# Side-chain edits in a minibinder against Helicobacter acyl carrier protein

A methionine on the face of a target helix, with leucine, isoleucine, valine and acidic residues close by, gave this site on Helicobacter acyl carrier protein its character: a greasy patch with a charged rim. A 72-residue minibinder was modelled with two helices against it.

Target sequence: MENTIEKRIYRILSSVLDMCVDESTHICMENCEQWSSLAHIDIVMSVEEEFGICFKESDLASIVSQESLILKVQEILSHNKKAL

Starting binder: SIRRALEAAEEREIRKLRSLYNQGVGLFKMAKASSSGKERKILSAELDKKLNEYFPTVNFINEIKAALAALQ

This is the structural model for those sequences.
């Protein structure tokens, strides 16, 4: 069983938005009404806690969709792993 | 120079974004701690006001980044 970064992020998104999120949903703040202001903050904080990361202010500027969220997390974790 | 002006604008807008996000986190934490559905709805409306500034700031930062890339 695989517990990939994407799968963990889909779980968080599904929980916060109360919907099924997977690689085919392509949700973003523009097309997903459930991705409200409250949900956005919940998602960002939940992802930081799940992965033990801290988004920089410049990272926050890029987080607007399920794809951009996944890419940013992958980028941060890649740098953390390299630094270790 | 045009590059210097854009870099200063980017830094200023990133600081604004941090401030808006920090305020949003505060409102979220208050809403999470509330046992009142009415209070949570009020706090969510206040958070909407903050994010109404947050996302235009995101867009502006991205426009500045694109302009800086075009100067290369």
């Amino acid at each position: 069983m695989e517990n990939t970064i994407e799968k963990r992020i889909y779980r968080i998104l599904s929980s916060v938005l109360d919907m099924c999120v997977d690689e085919s949903t392509h949700i973003c703040m523009e097309n997903c009404e459930q991705w409200s202001s409250l949900a956005h903050i919940d998602i960002v904080m939940s992802v930081e806690e799940e992965f033990g990361i801290c988004f920089k202010e410049s990272d926050l500027a890029s987080i607007v969709s399920q794809e951009s969220l996944i890419l940013k997390v992958q980028e941060i974790l890649s740098h953390n792993k390299k630094a270790l | 120079s045009i590059r210097r002006a854009l870099e200063a604008a980017e830094e200023r807008e990133i600081r604004k974004l941090r401030s808006l996000y920090n305020q949003g986190v505060g409102l979220f934490k208050m809403a999470k701690a509330s046992s009142s559905g009415k209070e949570r709805k009020i706090l969510s409306a206040e958070l909407d006001k903050k994010l109404n500034e947050y996302f235009p700031t995101v867009n502006f930062i991205n426009e500045i980044k694109a302009a800086l890339a075009a100067l290369q």

Every structure and outcome here was computed, and none was checked by experiment. Each round compared one edit with the incumbent, the best design up to that point, and only edits that improved on it were carried forward.

## Round 1: p.Gly24Pro

With p.Gly24Pro, in binder helix 1, predicted affinity decreased. Glycine had only grazed target Ile41, and the proline variant could not be placed reliably on the target. Proline lacks the backbone NH that a helix needs, so it probably distorted this one.

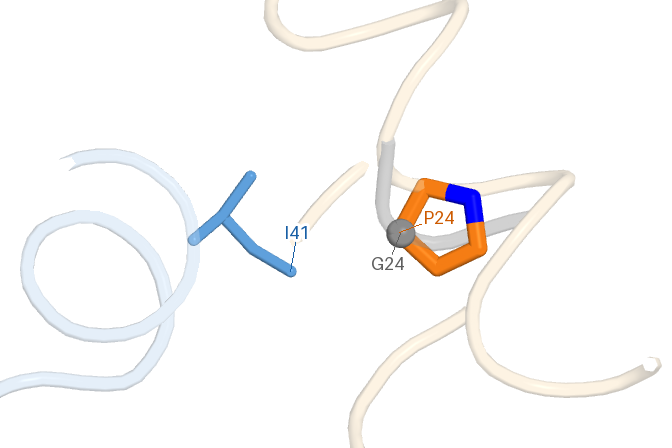
The p.Gly24Pro edit beside target Ile41, with the old residue in gray, the new one in orange and the target in blue. Throughout, dashed lines are the polar contacts of just the one model drawn; the text goes by what most predictions agree on, which may be fewer bonds.

## Round 2: p.Arg18Gly

The helix 1 edit p.Arg18Gly gave a better predicted binder, which became the incumbent. Arginine had rested against target Glu57, whereas glycine only brushed Glu57 and Leu60. The contacts did not explain why removing a positive charge near an acid helped.

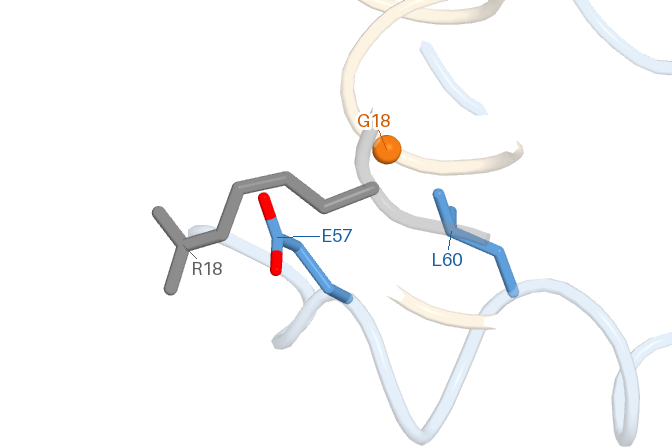
The p.Arg18Gly edit with target Glu57 and Leu60.

## Round 3: p.Tyr21His

Predicted affinity stayed about level with p.Tyr21His, so tyrosine remained. From helix 1, it had lain against target Ile41, Val44 and Leu60 and hydrogen-bonded to Glu48 and the Met45 backbone. Histidine kept only Val44 and Leu60, and the salt bridge from binder Lys29 to target Glu49 also disappeared. Those polar links apparently added little, provided a flat ring still covered the patch.

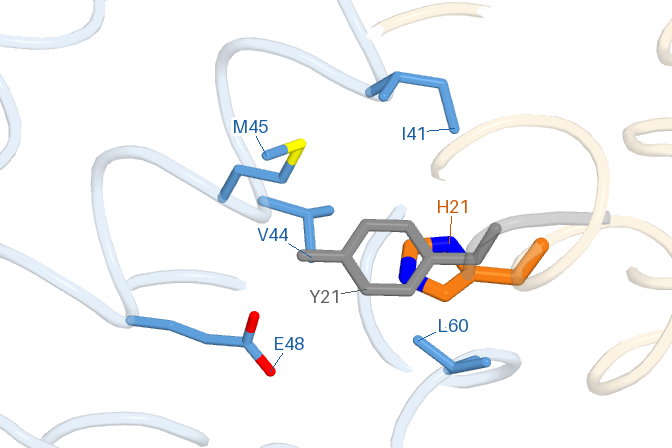
The p.Tyr21His edit with target Ile41, Val44, Met45, Glu48 and Leu60.

## Round 4: p.Tyr21Ile

The modelled interaction got weaker with p.Tyr21Ile. Isoleucine reached target Ile41 and Leu60 but gave up Val44 and the hydrogen bonds, and binder Leu51 lost contacts with target Ser37 and Leu38. Since histidine had shed tyrosine's hydrogen bonds harmlessly, the missing ring and its reach to Val44 were the likelier cause.

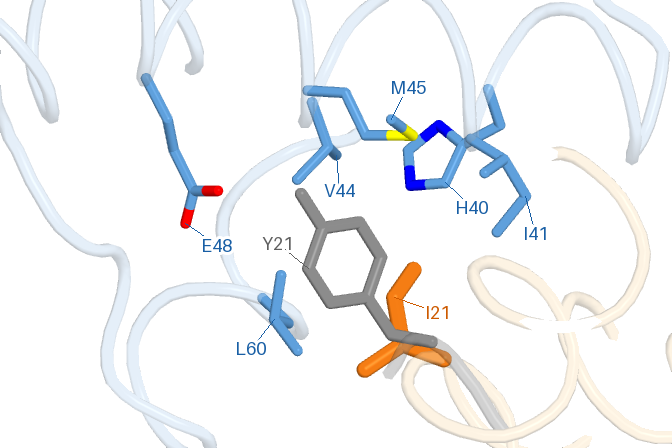
The p.Tyr21Ile edit among target His40, Ile41, Val44, Met45, Glu48 and Leu60.

## Round 5: p.Phe28Tyr

Adding a hydroxyl through p.Phe28Tyr made no clear difference to predicted affinity, and the edit was dropped. Either ring reached from helix 1 to target Leu38 and Met45, although tyrosine traded Asp42 for Ile41. The shared aromatic packing seemed to matter more than the exact neighbors.

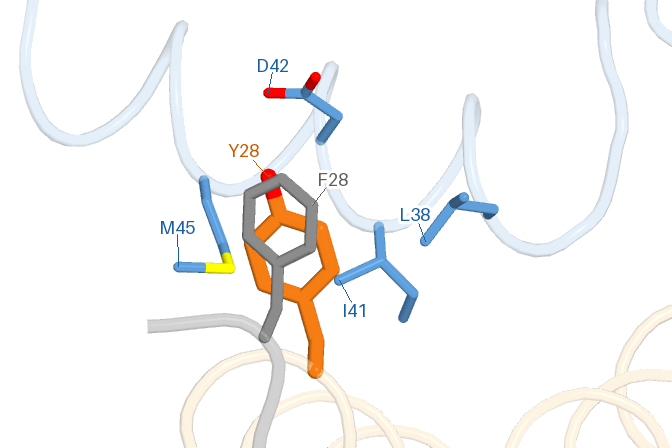
The p.Phe28Tyr edit with target Leu38, Ile41, Asp42 and Met45.

## Round 6: p.Val25Ala

A large predicted gain came with p.Val25Ala, which joined p.Arg18Gly in the incumbent. Alanine kept valine's contact with target Met45. Binder Tyr21 now reached Met45 too, and binder Val58 met target Ala61, although the Lys29 salt bridge was lost. Alanine is smaller and suits helices better than valine, so helix 1 may have settled more snugly over the methionine.

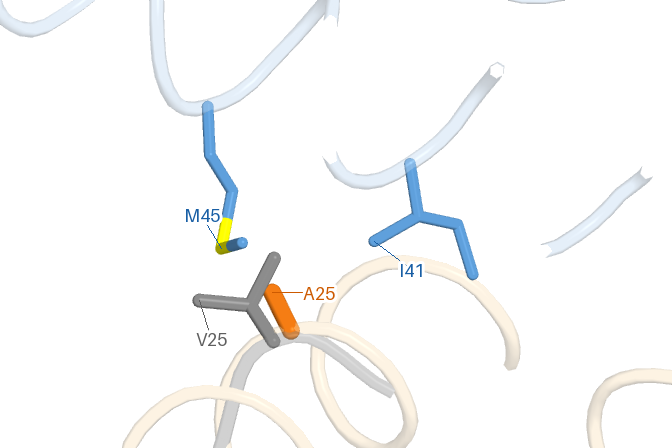
The p.Val25Ala edit beside target Ile41 and Met45.

## Round 7: p.Phe55Trp

In binder helix 2, p.Phe55Trp produced a far poorer predicted binder. Phenylalanine had nestled among target Met29, Trp35, Ser36, Ser37 and His40, with a backbone hydrogen bond to Ser37. Tryptophan retained only Met29 and His40, and neighboring binder Tyr54 lost its hydrogen bond to His40 and its packing against Ser37 and Ile41. The indole was probably too bulky for this niche.

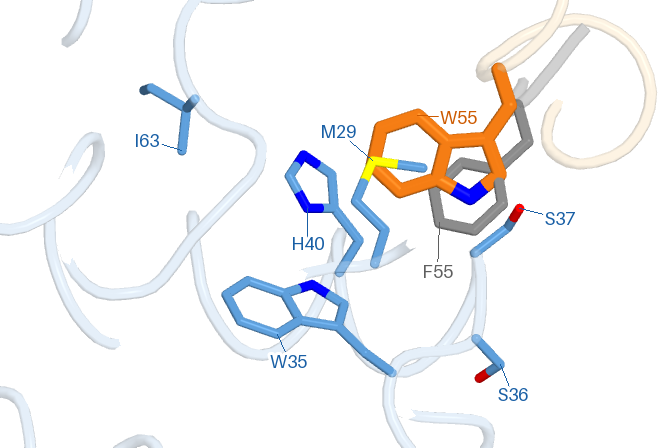
The p.Phe55Trp edit with target Met29, Trp35, Ser36, Ser37, His40 and Ile63.

## Round 8: p.Tyr21Thr

Predicted affinity decreased sharply with p.Tyr21Thr. In this incumbent, tyrosine covered target Ile41, Val44, Met45 and Leu60 and hydrogen-bonded to Glu48, while threonine touched only Leu60. Such a short side chain presumably left much of the hydrophobic patch uncovered.

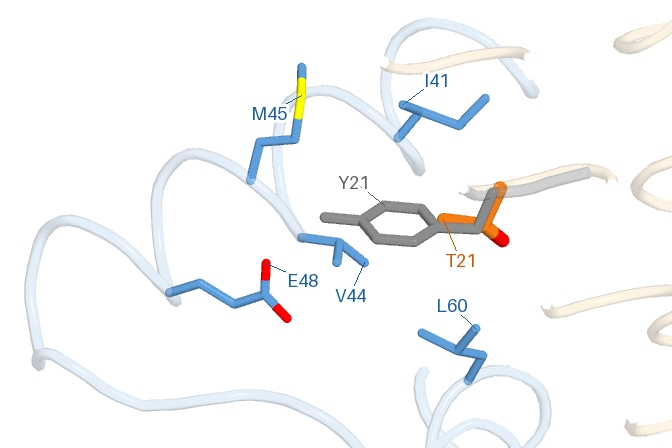
The p.Tyr21Thr edit with target Ile41, Val44, Met45, Glu48 and Leu60.

## Round 9: p.Arg15Lys

The modelled interaction was essentially unchanged by p.Arg15Lys, and arginine stayed. Both residues merely skimmed target Glu57 from helix 1, consistent with a peripheral position where one flexible cation could replace another.

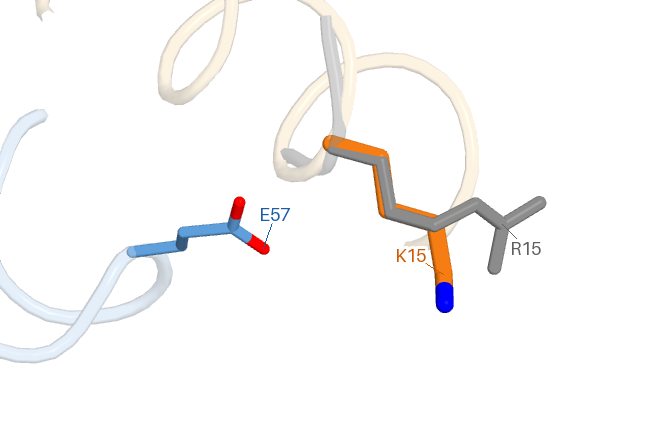
The p.Arg15Lys edit near target Glu57.

## Round 10: p.Leu51Ile

The helix 2 edit p.Leu51Ile was expected to reduce affinity greatly. Both isomers sat against target Ser37 and Leu38, so the contacts offered no explanation. Branching closer to the backbone may have fitted the surface or the helix less well.

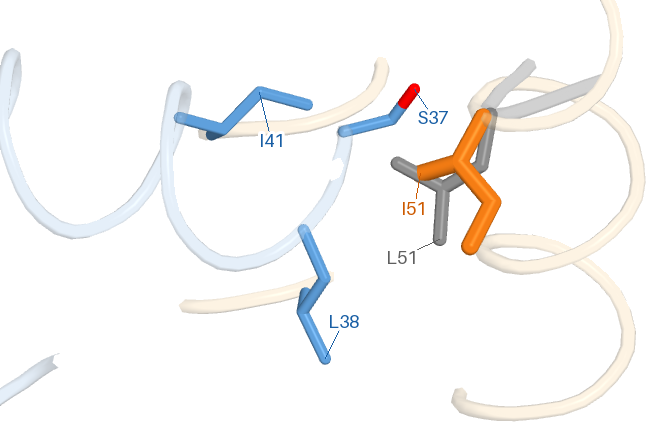
The p.Leu51Ile edit with target Ser37, Leu38 and Ile41.

## Round 11: p.Ile14Leu

The reverse swap in helix 1, p.Ile14Leu, brought a large predicted loss. Leucine kept isoleucine's contacts with target Glu57 and Ser58, but packing shifted elsewhere. Despite some new contacts, binder Tyr54 lost target Ser37 and Ile41, and binder Phe55 lost Trp35. The change in shape may have altered how the whole binder sat.

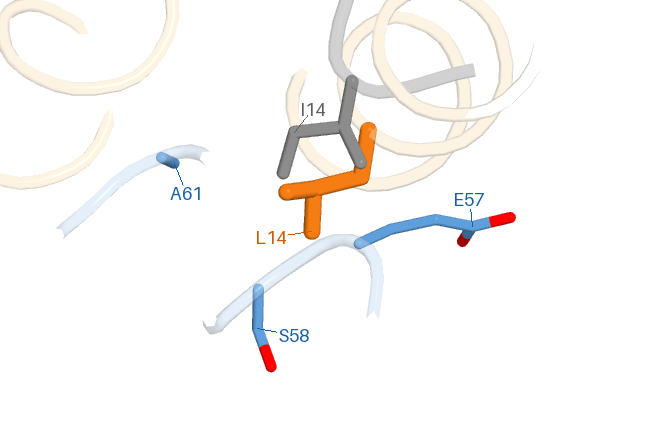
The p.Ile14Leu edit with target Glu57, Ser58 and Ala61.

## Round 12: p.Asn62Tyr

With p.Asn62Tyr, the modelled interaction got much weaker. Asparagine had hydrogen-bonded from helix 2 to the backbone of target Ala61, whereas tyrosine found no lasting partner. Binder Tyr54 and Phe55 also lost contacts with target Ser37. The short amide probably helped pin this edge of the interface.

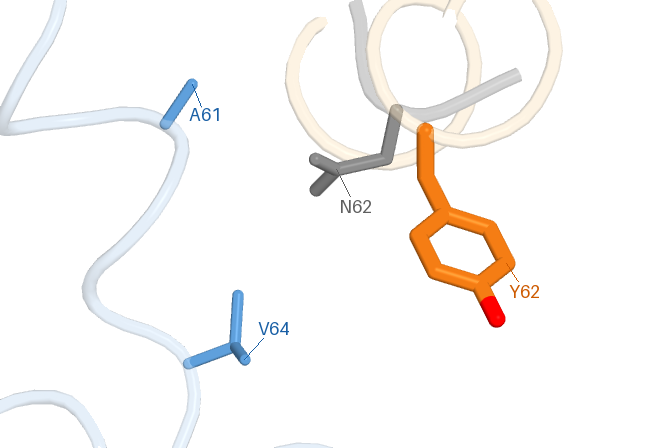
The p.Asn62Tyr edit near target Ala61 and Val64.

## Round 13: p.Leu17Tyr

The p.Leu17Tyr variant was a much poorer predicted binder. Leucine had extended from helix 1 onto target Leu60 and Ala61, but with tyrosine no dependable binding arrangement emerged. A larger, polar-tipped ring plausibly could not fit that nonpolar spot.

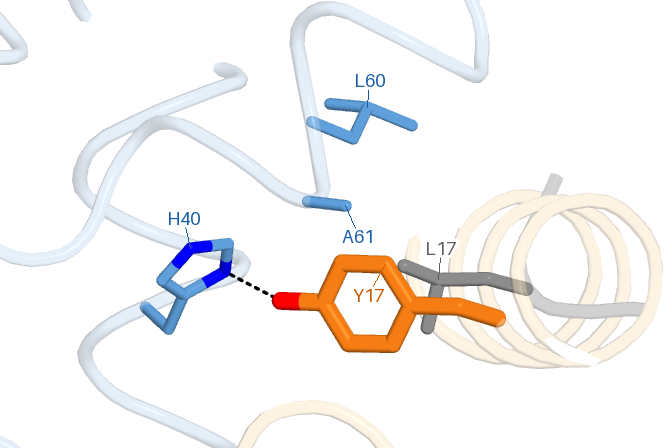
The p.Leu17Tyr edit with target His40, Leu60 and Ala61.

## Round 14: p.Ile61Val

Neither a predicted gain nor a loss was evident for p.Ile61Val, so the incumbent stood. Valine met target Ala61 from helix 2 just as isoleucine had, suggesting that the extra carbon was dispensable.

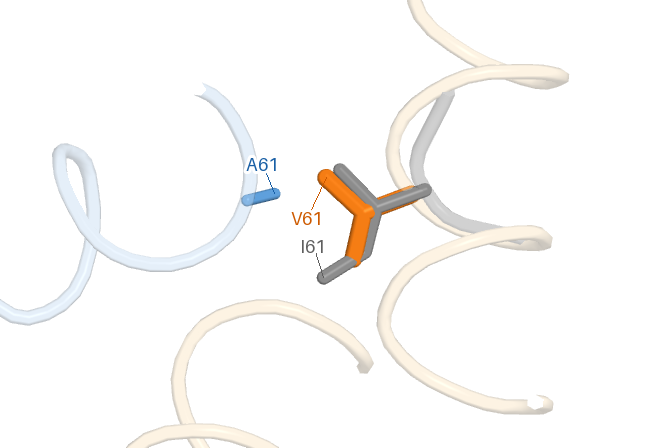
The p.Ile61Val edit beside target Ala61.

## Round 15: p.Leu51Val

After p.Leu51Val, predicted affinity decreased steeply. Valine still touched target Ser37 and Leu38 and even showed a backbone hydrogen bond to Ser37, while binder Val58 lost target Ala61. These changes hardly accounted for so large an effect, but valine shares isoleucine's beta branch, which made that feature more suspect.

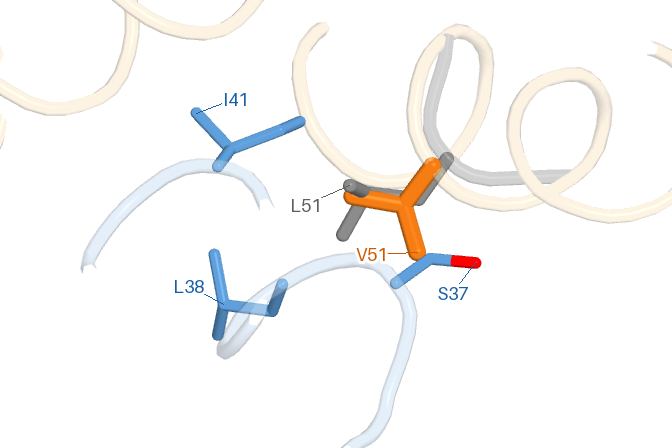
The p.Leu51Val edit with target Ser37, Leu38 and Ile41.

## Round 16: p.Leu51Phe

At the same position, p.Leu51Phe caused a heavy predicted loss. The ring kept target Ser37 but exchanged Leu38 for Ile41, and binder Tyr54 lost its own packing against Ser37 and Ile41. Phenylalanine may have crowded that neighbor. Together with the isoleucine and valine results, this pointed to a need for leucine's particular shape.

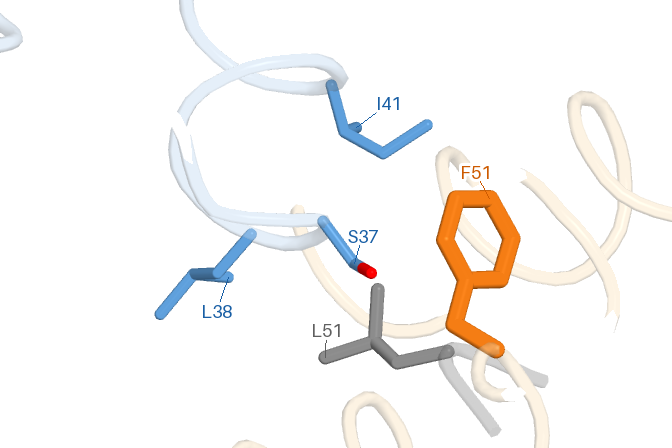
The p.Leu51Phe edit with target Ser37, Leu38 and Ile41.

## Round 17: p.Phe55Gln

The p.Phe55Gln edit was expected to reduce affinity. Glutamine kept the backbone hydrogen bond to target Ser37 and also bonded to it through the side chain, but the ring's packing around Met29, Trp35 and His40 vanished. Given the tryptophan result, this niche appeared to want nonpolar bulk of about phenylalanine's size.

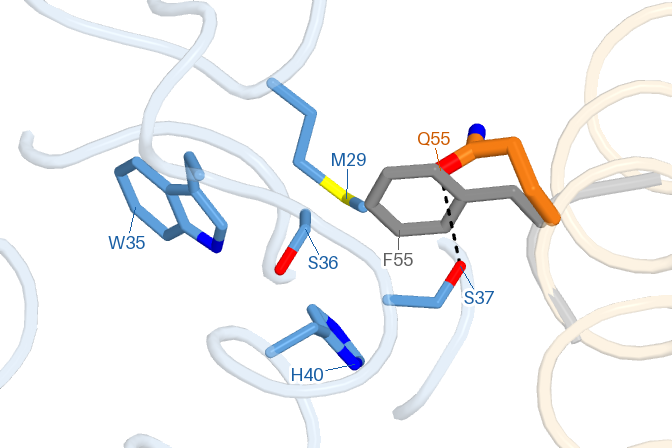
The p.Phe55Gln edit with target Met29, Trp35, Ser36, Ser37 and His40.

## Round 18: p.Val58Leu

Predicted affinity increased with p.Val58Leu, and this helix 2 edit was kept. Leucine preserved valine's contacts with target Met29 and Ala61 and also reached His40. The longer side chain probably filled spare room, outweighing the loss of binder Phe55's backbone hydrogen bond to target Ser37.

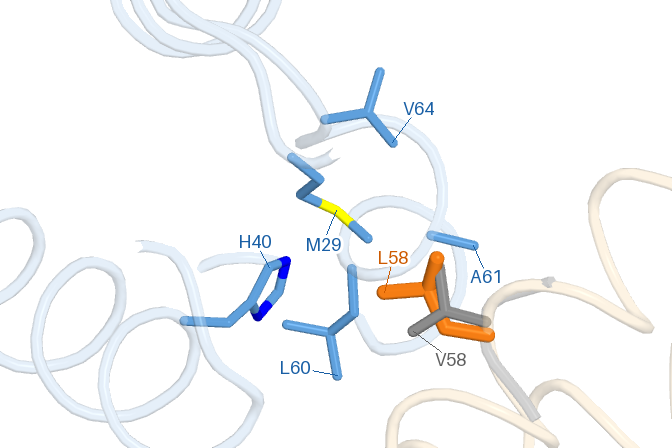
The p.Val58Leu edit with target Met29, His40, Leu60, Ala61 and Val64.

## The combined design: p.Arg18Gly, p.Val25Ala and p.Val58Leu

The best design of the series carried these three edits. It was a far better predicted binder than the start, and its interface was modelled with confidence.

Final binder: SIRRALEAAEEREIRKLGSLYNQGAGLFKMAKASSSGKERKILSAELDKKLNEYFPTLNFINEIKAALAALQ

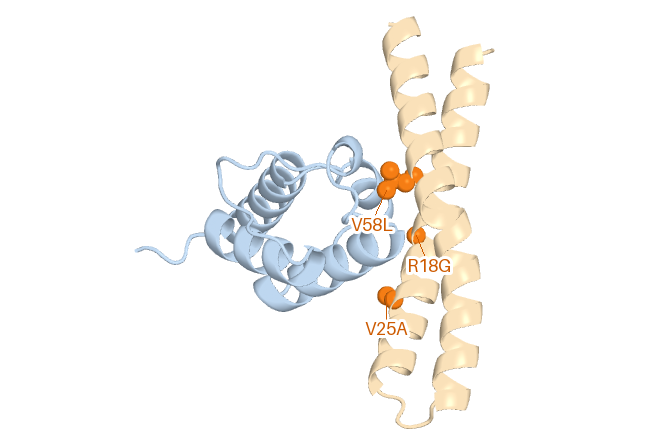
The whole final complex, with the target in pale blue, the binder in pale orange and the side chains that differ from the start as orange spheres.

## What the predictions favored against this target

On binder helix 1, the predictions favored a flat ring at position 21 over target Val44 and Leu60, with tyrosine and histidine about equal when compared. Either phenylalanine or tyrosine served at 28, against target Leu38 and Met45. Between them, small Ala25 suited the spot facing Met45. Binder Ile14 and Leu17 were best left in place along the target's Glu57 to Ala61 stretch, and glycine outdid arginine at 18 for unclear reasons.

On helix 2, they favored closely sized hydrophobic side chains: Leu51 against target Ser37 and Leu38, Phe55 in the niche by target Trp35, and Leu58 spanning target Met29, His40 and Ala61. Binder Asn62 supplied a hydrogen bond to the target backbone. Binder Tyr54 supplied another to target His40, although that position was never varied.

The choices to avoid in the binder were proline at 24, beta-branched residues at 21 or 51, leucine at 14, glutamine at 55, and larger aromatic side chains at 17, 51, 55 or 62. Conservative swaps were tolerated at 15 and 61, but at 14 and 51 even an isomer carried a large predicted cost.